# Reshaping a nanobody against a bacterial heptose phosphatase

The target is bacterial D,D-heptose 1,7-bisphosphate phosphatase.

Target sequence: MVVAKKAVFLDRDGVLNVEAGYIHNVEDLQLIPNVAKAVKKINDSGFFCCLVSNQSGPARGYYPDSHVKALHQRLEHLLWQEAQAKLDALYYCPYLSPQAGGVNPEFTYWGTWRKPNTGMLVAAAWEHNLDLKGSFMVGDKATDVDLAHNAGLTGILVTTGYGTKVMGGQYQHKTHPDYIASDLSEAVDWILQC

Starting nanobody, numbered sequentially like the target: QVQLQESGGGLVQAGGSLRLSCAASGSIFSFYNEGWYRQAPGKQRELVAAIIGLDSLVYANSVKGRFTISRDNAANTVYLQMNSLKPEDTAVYYCNVFYKEDDYLDIEYWGQGTQVTVSS

Predicted starting complex, target first:
Amino acid sequence: MVVAKKAVFLDRDGVLNVEAGYIHNVEDLQLIPNVAKAVKKINDSGFFCCLVSNQSGPARGYYPDSHVKALHQRLEHLLWQEAQAKLDALYYCPYLSPQAGGVNPEFTYWGTWRKPNTGMLVAAAWEHNLDLKGSFMVGDKATDVDLAHNAGLTGILVTTGYGTKVMGGQYQHKTHPDYIASDLSEAVDWILQC
Amino acid sequence: QVQLQESGGGLVQAGGSLRLSCAASGSIFSFYNEGWYRQAPGKQRELVAAIIGLDSLVYANSVKGRFTISRDNAANTVYLQMNSLKPEDTAVYYCNVFYKEDDYLDIEYWGQGTQVTVSS
Repeated sequence: MVVAKKAVFLDRDGVLNVEAGYIHNVEDLQLIPNVAKAVKKINDSGFFCCLVSNQSGPARGYYPDSHVKALHQRLEHLLWQEAQAKLDALYYCPYLSPQAGGVNPEFTYWGTWRKPNTGMLVAAAWEHNLDLKGSFMVGDKATDVDLAHNAGLTGILVTTGYGTKVMGGQYQHKTHPDYIASDLSEAVDWILQC
Repeated sequence: QVQLQESGGGLVQAGGSLRLSCAASGSIFSFYNEGWYRQAPGKQRELVAAIIGLDSLVYANSVKGRFTISRDNAANTVYLQMNSLKPEDTAVYYCNVFYKEDDYLDIEYWGQGTQVTVSS
């Protein structure tokens, strides 16, 4: 019997890169300080390191899906350049429902991929043989904590990006993270001590 | 609750100009994204222009160089300046605003639309 691997699932904006809204120019994507080293610690620990993000720019008509891929290529380049860190897999949801404001028919669907629905986590677990119950989700939004709890993971809120506003009741809704960290570096240190 | 009031539509000859305005209730532009969309009869709604991340401007290819989106935060108003209008610009124009990734409601706010008709 092959033992399922534990994972660290990471949001993109406000966790890995500086929160900058819908990033139109690829060069505007920049890492948050110390994030690449934190990802490298995940790489060295034996955890599967997996990106899971909502990326509705294509559905909203701001740019094509290929632009999201270009942003992810830059993100991977910056992680490697700074610390020889890597993401083992990347999942993102470019879709919105028509009710949620999708205007590009190619990406206007009802589905379970958009966080806090669990579709991306379930797909990653199936494709890579992951133990979700033993895994972690790190995000800066209440919906990231909700995603973790909907899928049976430990949910960590970082106070980079929107995290401070979430905790202050100024963004989204009240949430109950299992741990609150100042940034990804603290979150990873906590994960590795569990 | 967000309320949007659009104005500035009408009938104009080809080559003419119009300026659309979208006034929003309250001080909503913090964390909100703004855009102009249009829908011609029998067509899908399409993006015309938007102000996104780091105040970057996005334009549909068909309107680049002719249309300009801008924002006046003091007036809580978004504008669409439309120059060199063509008959194919004829459509109902809608503004919308939303919080980025407000997954709890995931509902955008749309104006009721303003008709722009460009005659030859």

Every structure and binding effect here is a computer prediction, not a measurement.

## CDR2 and the base of CDR3

Imagine a variant that differs from the starting design, our first reference, only by L57D, F98Y and I107F. The binder's Phe98 rests against the target's Tyr22, Arg60 and Tyr62, Leu57 grazes target His24, and Ile107 has no lasting contact. How would affinity compare?

Predicted affinity is far lower. The variant finds no reliable binding position, so contacts cannot tell us which replacement is responsible.

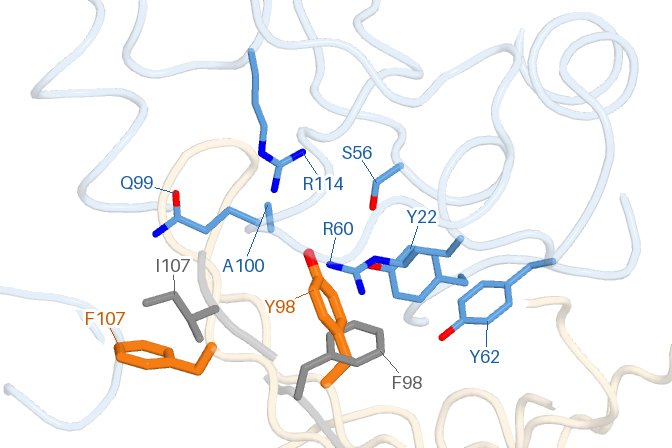
F98Y and I107F overlaid on the reference pose near target Tyr22, Arg60 and Tyr62, with old side chains gray, new ones orange and target residues blue. The close-ups each come from a single predicted structure, whose polar contacts are dashed; some don't hold up in repeat predictions, and the text doesn't count them.

Now judge L54E, F98H and K100N. Besides Phe98, these replace binder Leu54, which touches target Ala20 and Asp28, and Lys100, which forms salt bridges with target Asp13 and Glu19. Does binding drop?

No, predicted binding climbs, and this variant becomes the reference. His98 keeps all three of phenylalanine's neighbours and adds hydrogen bonds to target Arg60 and Tyr62. Asn100 hydrogen-bonds to target Tyr162, while Glu54 retains only Ala20. A compact, polar ring plausibly suits the partly polar site around 98, though the credit is shared.

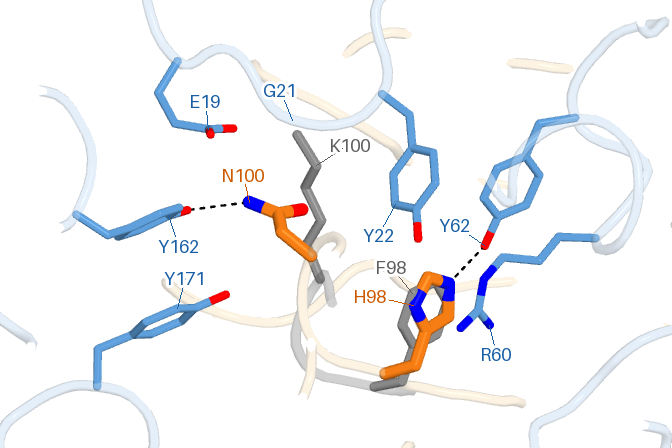
K100N and F98H with target Tyr22, Arg60, Tyr62 and Tyr162.

How do V58Y, Y99Q and N100S look for binding? The binder's Val58 brushes target Tyr62, Tyr99 leans on target Tyr171, and Asn100 holds the bond to Tyr162.

Poor: predicted binding deteriorates sharply, and no dependable complex emerges. Serine may be too short to reach Tyr162, or tyrosine too bulky at 58, but both are guesses.

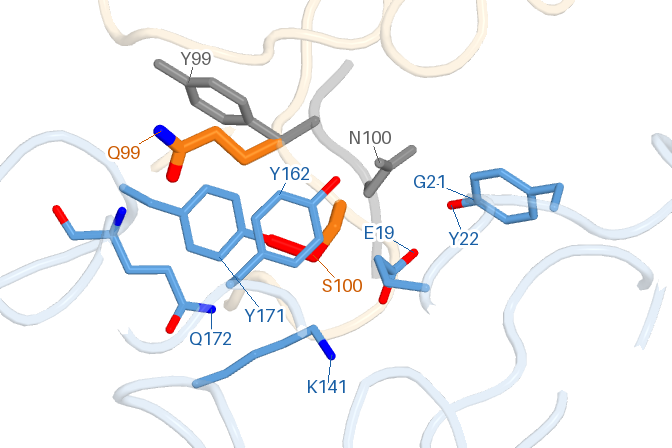
N100S and Y99Q near target Tyr162 and Tyr171.

Should we expect I52P, H98Y and N100E to boost binding? Binder Ile52 touches target Tyr22 and Tyr62, and His98 and Asn100 carry their recently gained hydrogen bonds.

No, expect a decline. The binder shifts, and although Pro52 keeps both tyrosines, Tyr98 loses target Tyr62 and Glu100 gives up Tyr162. The longer side chains may fit less well. Both variants with Tyr98 have now fallen short.

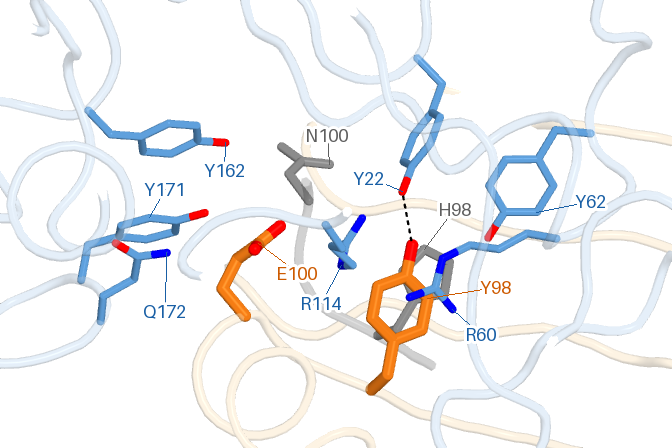
H98Y and N100E with target Tyr22, Arg60, Tyr62 and Tyr162.

## The far side of CDR3

Is complex formation favoured or disfavoured by V58I, D106A and E108N? Binder Val58 only skims target Tyr62, while Asp106 and Glu108 form salt bridges with target Arg114 and Arg60, respectively.

Favoured, the prediction says, and all three carry forward into the reference. Ile58 lies against target His24 and Tyr62, Asn108 stays beside target Ala100, and Ala106 grazes target Gln99. The binder's framework residues Gln44 and Trp110 gain contacts with target Pro105 and Val103. Better nonpolar contact may outweigh the lost salt bridges, which often contribute little when exposed to water.

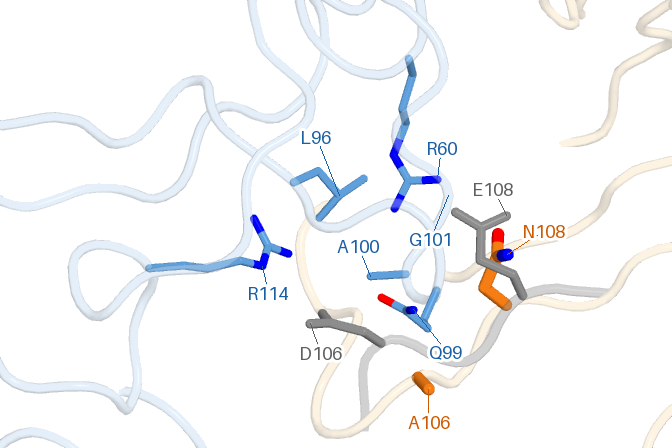
E108N and D106A with target Arg60, Gln99, Ala100 and Arg114.

Suppose we add L57I, A106L and N108F. Binder Leu57 and Ala106 make only glancing contacts, with target His24 and Gln99, and Asn108 adjoins target Ala100. Where would affinity land?

Below the reference, as modelled. Phe108 covers target Gln99 and Ala100, but Leu106 hardly engages and Ile57 loses touch. Binder Tyr37 also loses a hydrogen bond to the backbone of target Arg60, so the added bulk may disturb the neighbouring fit.

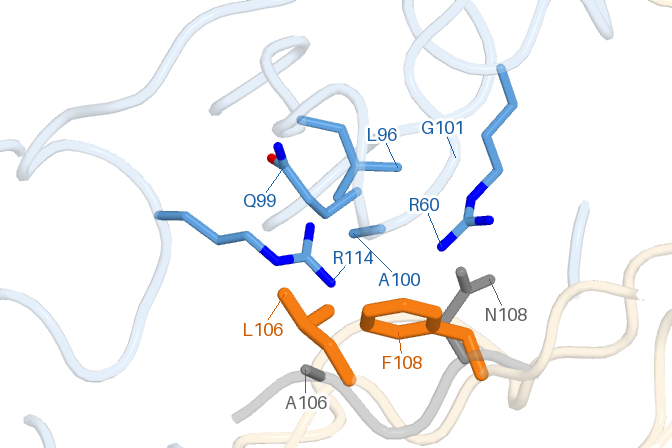
N108F and A106L near target Gln99 and Ala100.

Does binding drop with Y99N, D103N and Y104S? The binder's Tyr104 sits against target Pro116, Tyr99 brushes target Tyr22 and Tyr171, and Asp103 skims target Arg114.

Yes, it is predicted to drop. Asn99 and Ser104 hold no contacts, Asn103 makes only faint ones, and the binder moves, its Asn100 exchanging target Tyr162 for Tyr22 and Ser56. The two broad rings probably helped seat the loop.

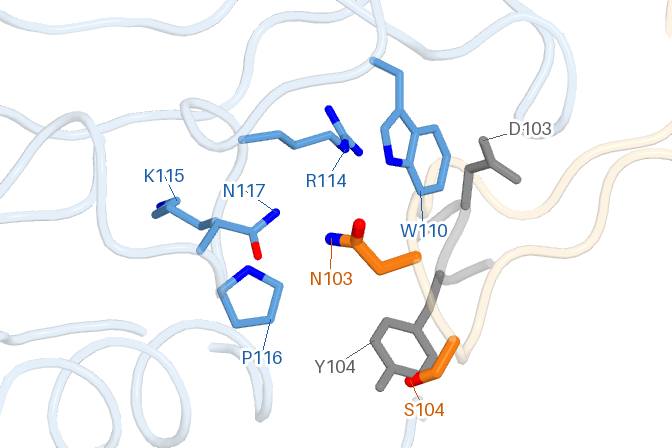
D103N and Y104S near target Arg114 and Pro116, with the old binder overlaid on the new pose.

## Around the target's tyrosines

How do I52L, N100D and I107Q look? Binder Ile52 contacts target Tyr22 and Tyr62, Asn100 touches target Gly21 and bonds to Tyr162, and Ile107 remains unengaged.

Promising: predicted binding improves, making this the reference. Asp100 hydrogen-bonds to both target Tyr162 and Tyr171, Leu52 keeps the same partners, and Gln107 has none. Binder Ser56 and Tyr99 gain hydrogen bonds to target His24 and the Gln172 backbone. A short carboxylate is a good acceptor for two tyrosine hydroxyls, a plausible explanation although Asp100 is not tested alone.

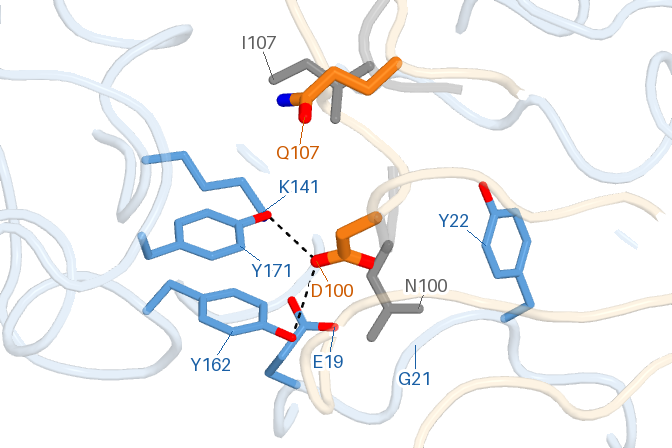
N100D and I107Q, with target Tyr162 and Tyr171 drawn.

Is a boost likely from N33I, L52F and L57H? Binder Asn33 and Leu52 both meet target Tyr22, Leu52 also reaches Tyr62, and Leu57 grazes His24.

No, expect no real change, so the reference stays. Ile33 keeps target Tyr22, and Phe52 trades Tyr62 for Gly21. The backbone of His57 bonds to target His24 as binder Ser56 lets go of it. These exchanges seem to cancel.

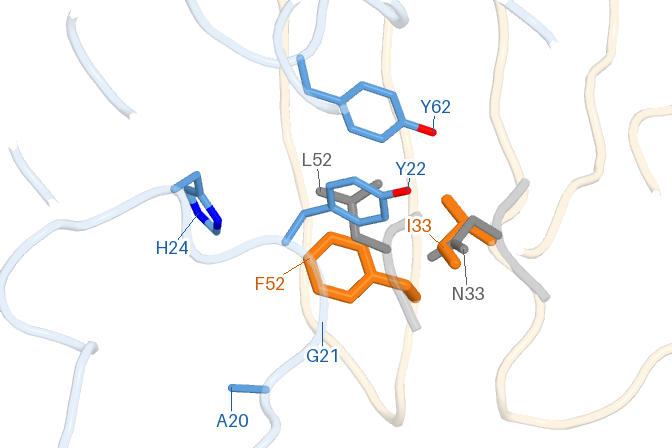
L52F and N33I with target Gly21, Tyr22 and Tyr62.

## The tip of CDR3 and the His24 edge

Would L57P, I58R and D102S favour or disfavour the complex? Binder Leu57 skims target His24, and Ile58 covers His24 and Tyr62. Asp102 pairs with target Lys141 and bonds to Asn54, but lies near the like-charged Asp11.

The complex is strongly disfavoured in the prediction. Pro57 makes no contact, Arg58 bonds to target His24 and the Tyr62 backbone, and Ser102 bonds to target Tyr171. Yet binder Phe31, Ala50 and Leu52 each lose contact with a target tyrosine. New hydrogen bonds apparently cannot make up for the lost packing and salt bridge.

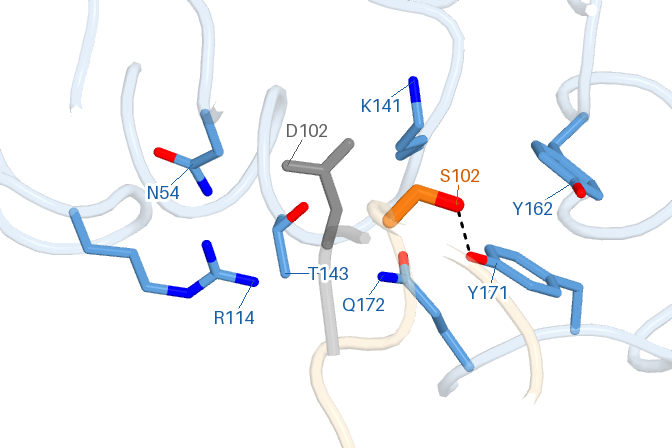
D102S with target Asn54, Lys141 and Tyr171.

Picture the reference with F31L, H98E and D102N. Binder Phe31 rests on target Tyr171, His98 bonds to target Arg60 and Tyr62, and Asp102 pairs with Lys141. How would affinity compare?

It is predicted to be much lower, with no trustworthy binding arrangement. Two rings and a salt bridge are removed together, and their effects cannot be separated here.

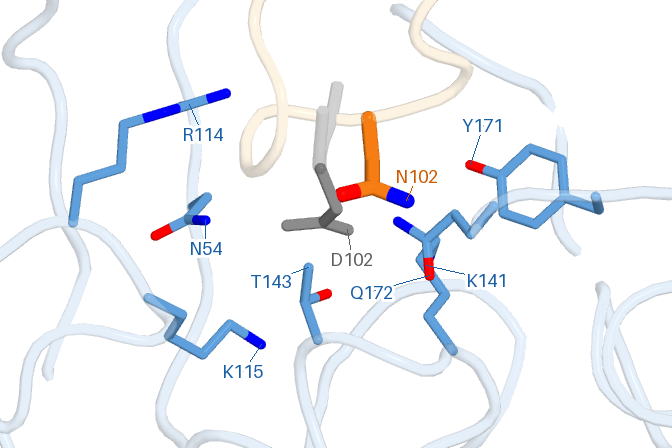
D102N overlaid on the reference pose near target Asn54 and Lys141.

Judge D102N again, this time with N33K and S56G. Binder Asn33 touches target Tyr22, Ser56 bonds to target His24, and Asp102 has its salt bridge. Does binding fall?

No, predicted binding holds steady, and the reference is kept. Lys33 stays on target Tyr22, Gly56 grazes His24, and Asn102 moves to Pro116. Binder Asp100 swaps its tyrosine bonds for a salt bridge with target Arg114, which may compensate. Since Asn102 is tolerated here, F31L or H98E is the likelier cause of the previous decline.

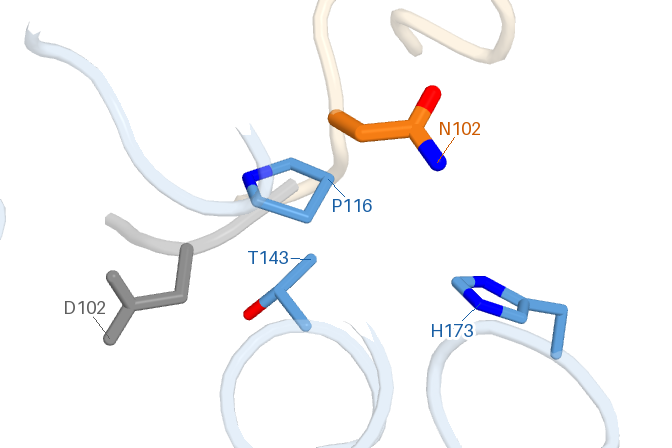
D102N near target Pro116, with the old binder overlaid on the new pose.

What is the outlook for L52Y, D100K and D102T? Binder Leu52 meets target Tyr22 and Tyr62, Asp100 links Tyr162 and Tyr171, and Asp102 pairs with Lys141.

Poor, with a steep predicted loss and no settled complex. Lysine served at 100 in the starting design, but it cannot accept hydrogen bonds as aspartate does, and the loop's shift toward positive charge may sit badly near target Arg114 and Lys141.

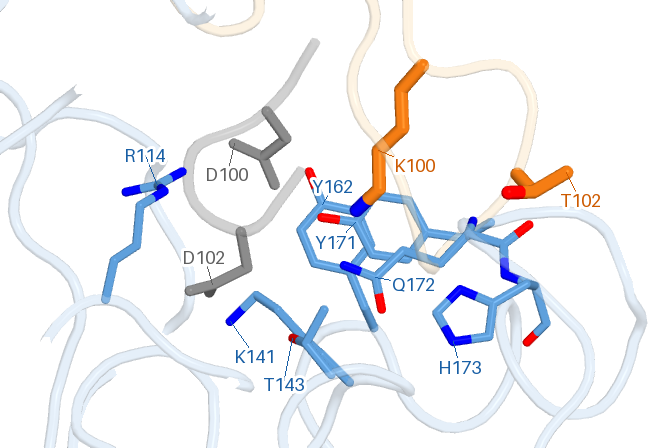
D102T and D100K overlaid on the reference pose near target Lys141, Tyr162 and Tyr171.

Should E34K, S56I and D103E strengthen binding? Binder Glu34 has no regular target partner, Ser56 bonds to target His24, and Asp103 brushes target Arg114 and Gln172.

No, expect a large decline. Ile56 touches target His24 without the hydrogen bond, and Lys34 and Glu103 stay clear of the target. Binder Phe31, Tyr99 and Asp100 lose contacts with target Tyr171, Gln172 and Tyr162, respectively. The local changes do not readily explain these wider losses.

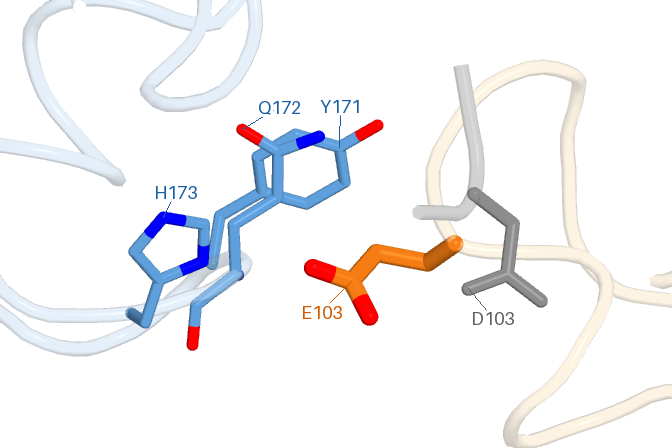
D103E near target Tyr171, Gln172 and His173.

## The cleft around Arg114

Do L57I, E101I and A106D favour complex formation? Binder Glu101 hydrogen-bonds to target Tyr22 and Ser56 and forms a salt bridge with Arg114. Leu57 skims target His24, and Ala106 touches target Ala100.

No, it is predicted to be disfavoured. The binder shifts, with Ile101 moving to target Tyr162, Lys165 and Tyr171, Asp106 bonding to His173, and Ile57 out of contact. Isoleucine's side chain can make none of glutamate's polar bonds, so the loop probably loses an anchor.

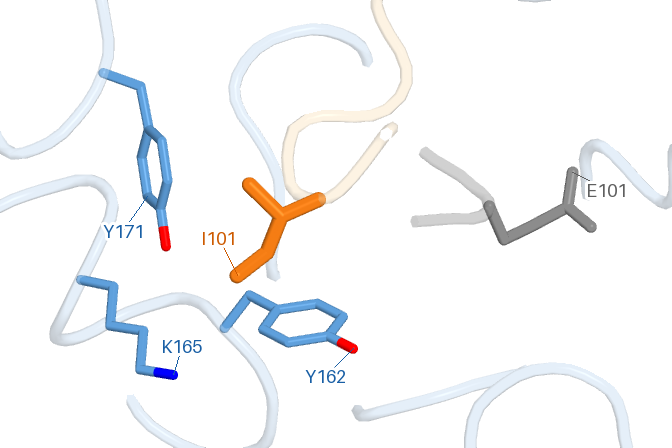
E101I near target Tyr162, Lys165 and Tyr171, with the old binder overlaid on the new pose.

Imagine E101I joined instead by S56I and Y99P. Along with Glu101's network, this alters binder Ser56, bonded to target His24, and Tyr99, which lies along target Tyr171 and Gln172. What happens to affinity?

Computed affinity falls far below the reference. Ile56 stays against target His24, Pro99 contacts nothing consistently, and Ile101 again ends up by target Tyr162 and Tyr171. Binder Asp100 loses Tyr162. Proline's rigid backbone may compound the loss of the polar anchor.

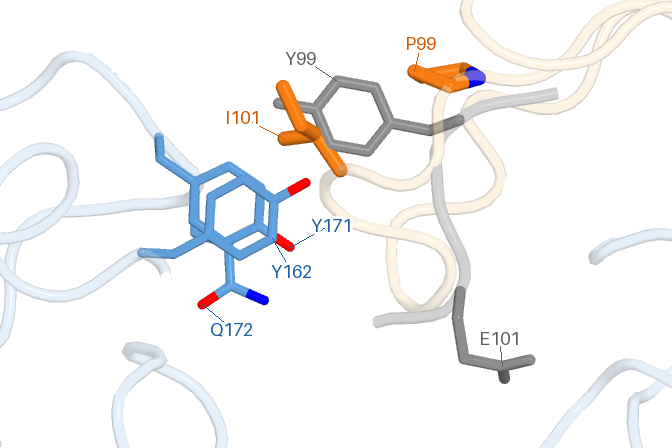
E101I and Y99P near target Tyr162, Tyr171 and Gln172, with the old binder overlaid on the new pose.

Does binding drop with E54I, S56I and E101I? Binder Glu54 has no persistent contact, Ser56 bonds to target His24, and Glu101 engages target Tyr22, Ser56 and Arg114.

Yes, steeply in the prediction. The binder shifts, leaving Ile54 unengaged, Ile56 grazing target Tyr22 and His24, and Ile101 touching only Tyr162. Every variant with isoleucine at 56 or 101 fares worse, suggesting it suits neither site, though neither replacement is isolated.

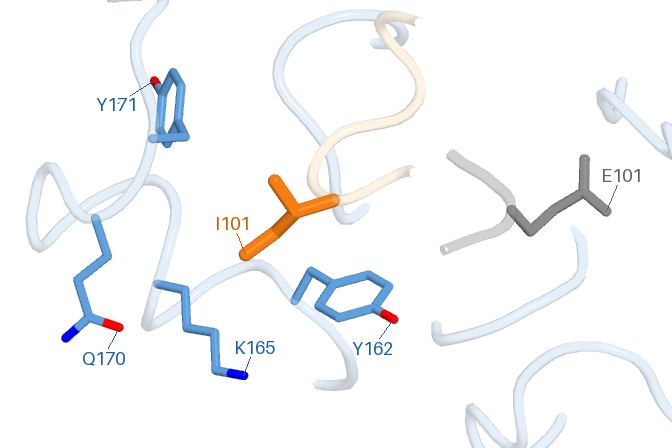
E101I near target Tyr162 and Tyr171, with the old binder overlaid on the new pose.

How do F31Q, I58S and H98Q look for binding? Binder Phe31 leans on target Tyr171, Ile58 covers His24 and Tyr62, and His98 touches Tyr22 and bonds to Arg60 and Tyr62.

Poor: modelled binding deteriorates greatly. Gln31 keeps target Tyr171 and bonds to the Gln172 backbone, but Ser58 retains only a bond to His24 and Gln98 only one to Arg60. Binder Asn33 and Ala50 also lose target Tyr22 and Tyr62. Uncovering those two rings is the likely cost.

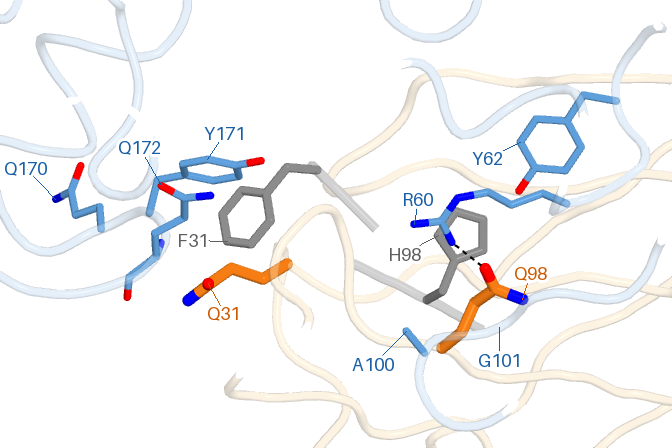
H98Q and F31Q with target Arg60, Tyr62, Tyr171 and Gln172.

## What the target wants

The best design combines I52L, L54E, V58I, F98H, K100D, D106A, I107Q and E108N. It is predicted to bind far better than the start, with a confidently modelled interface.

Final sequence: QVQLQESGGGLVQAGGSLRLSCAASGSIFSFYNEGWYRQAPGKQRELVAAILGEDSLIYANSVKGRFTISRDNAANTVYLQMNSLKPEDTAVYYCNVHYDEDDYLAQNYWGQGTQVTVSS

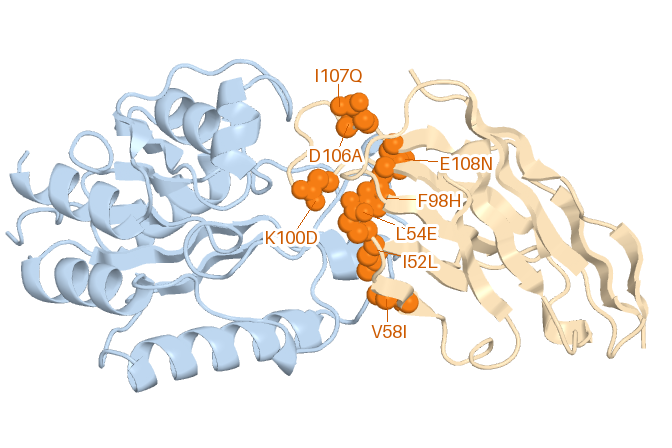
The final complex, with the target pale blue, the binder pale orange and side chains that differ from the start as orange spheres.

The predictions favour a binder that covers the target's Tyr22 and Tyr62 closely. Binder Leu47, Ala50, Leu52 and Ile58 supply modest nonpolar side chains, and His98 adds a ring that also hydrogen-bonds to target Arg60 and Tyr62.

In the middle of CDR3, they favour acidic residues: Asp100 between target Tyr162 and Tyr171, and Glu101 reaching target Tyr22, Ser56 and Arg114. Binder Asp102 pairs with target Lys141, though asparagine can be tolerated. Aromatic residues at binder positions 31, 99 and 104 flank this core, while small side chains suit 56, 106 and 108.

The models argue against isoleucine at binder positions 56 and 101, tyrosine, glutamate or glutamine at 98, bulky hydrophobic residues at 106 and 108, and trading close contact with the target's tyrosines for scattered hydrogen bonds. Because replacements always come in groups, each of these preferences remains an inference.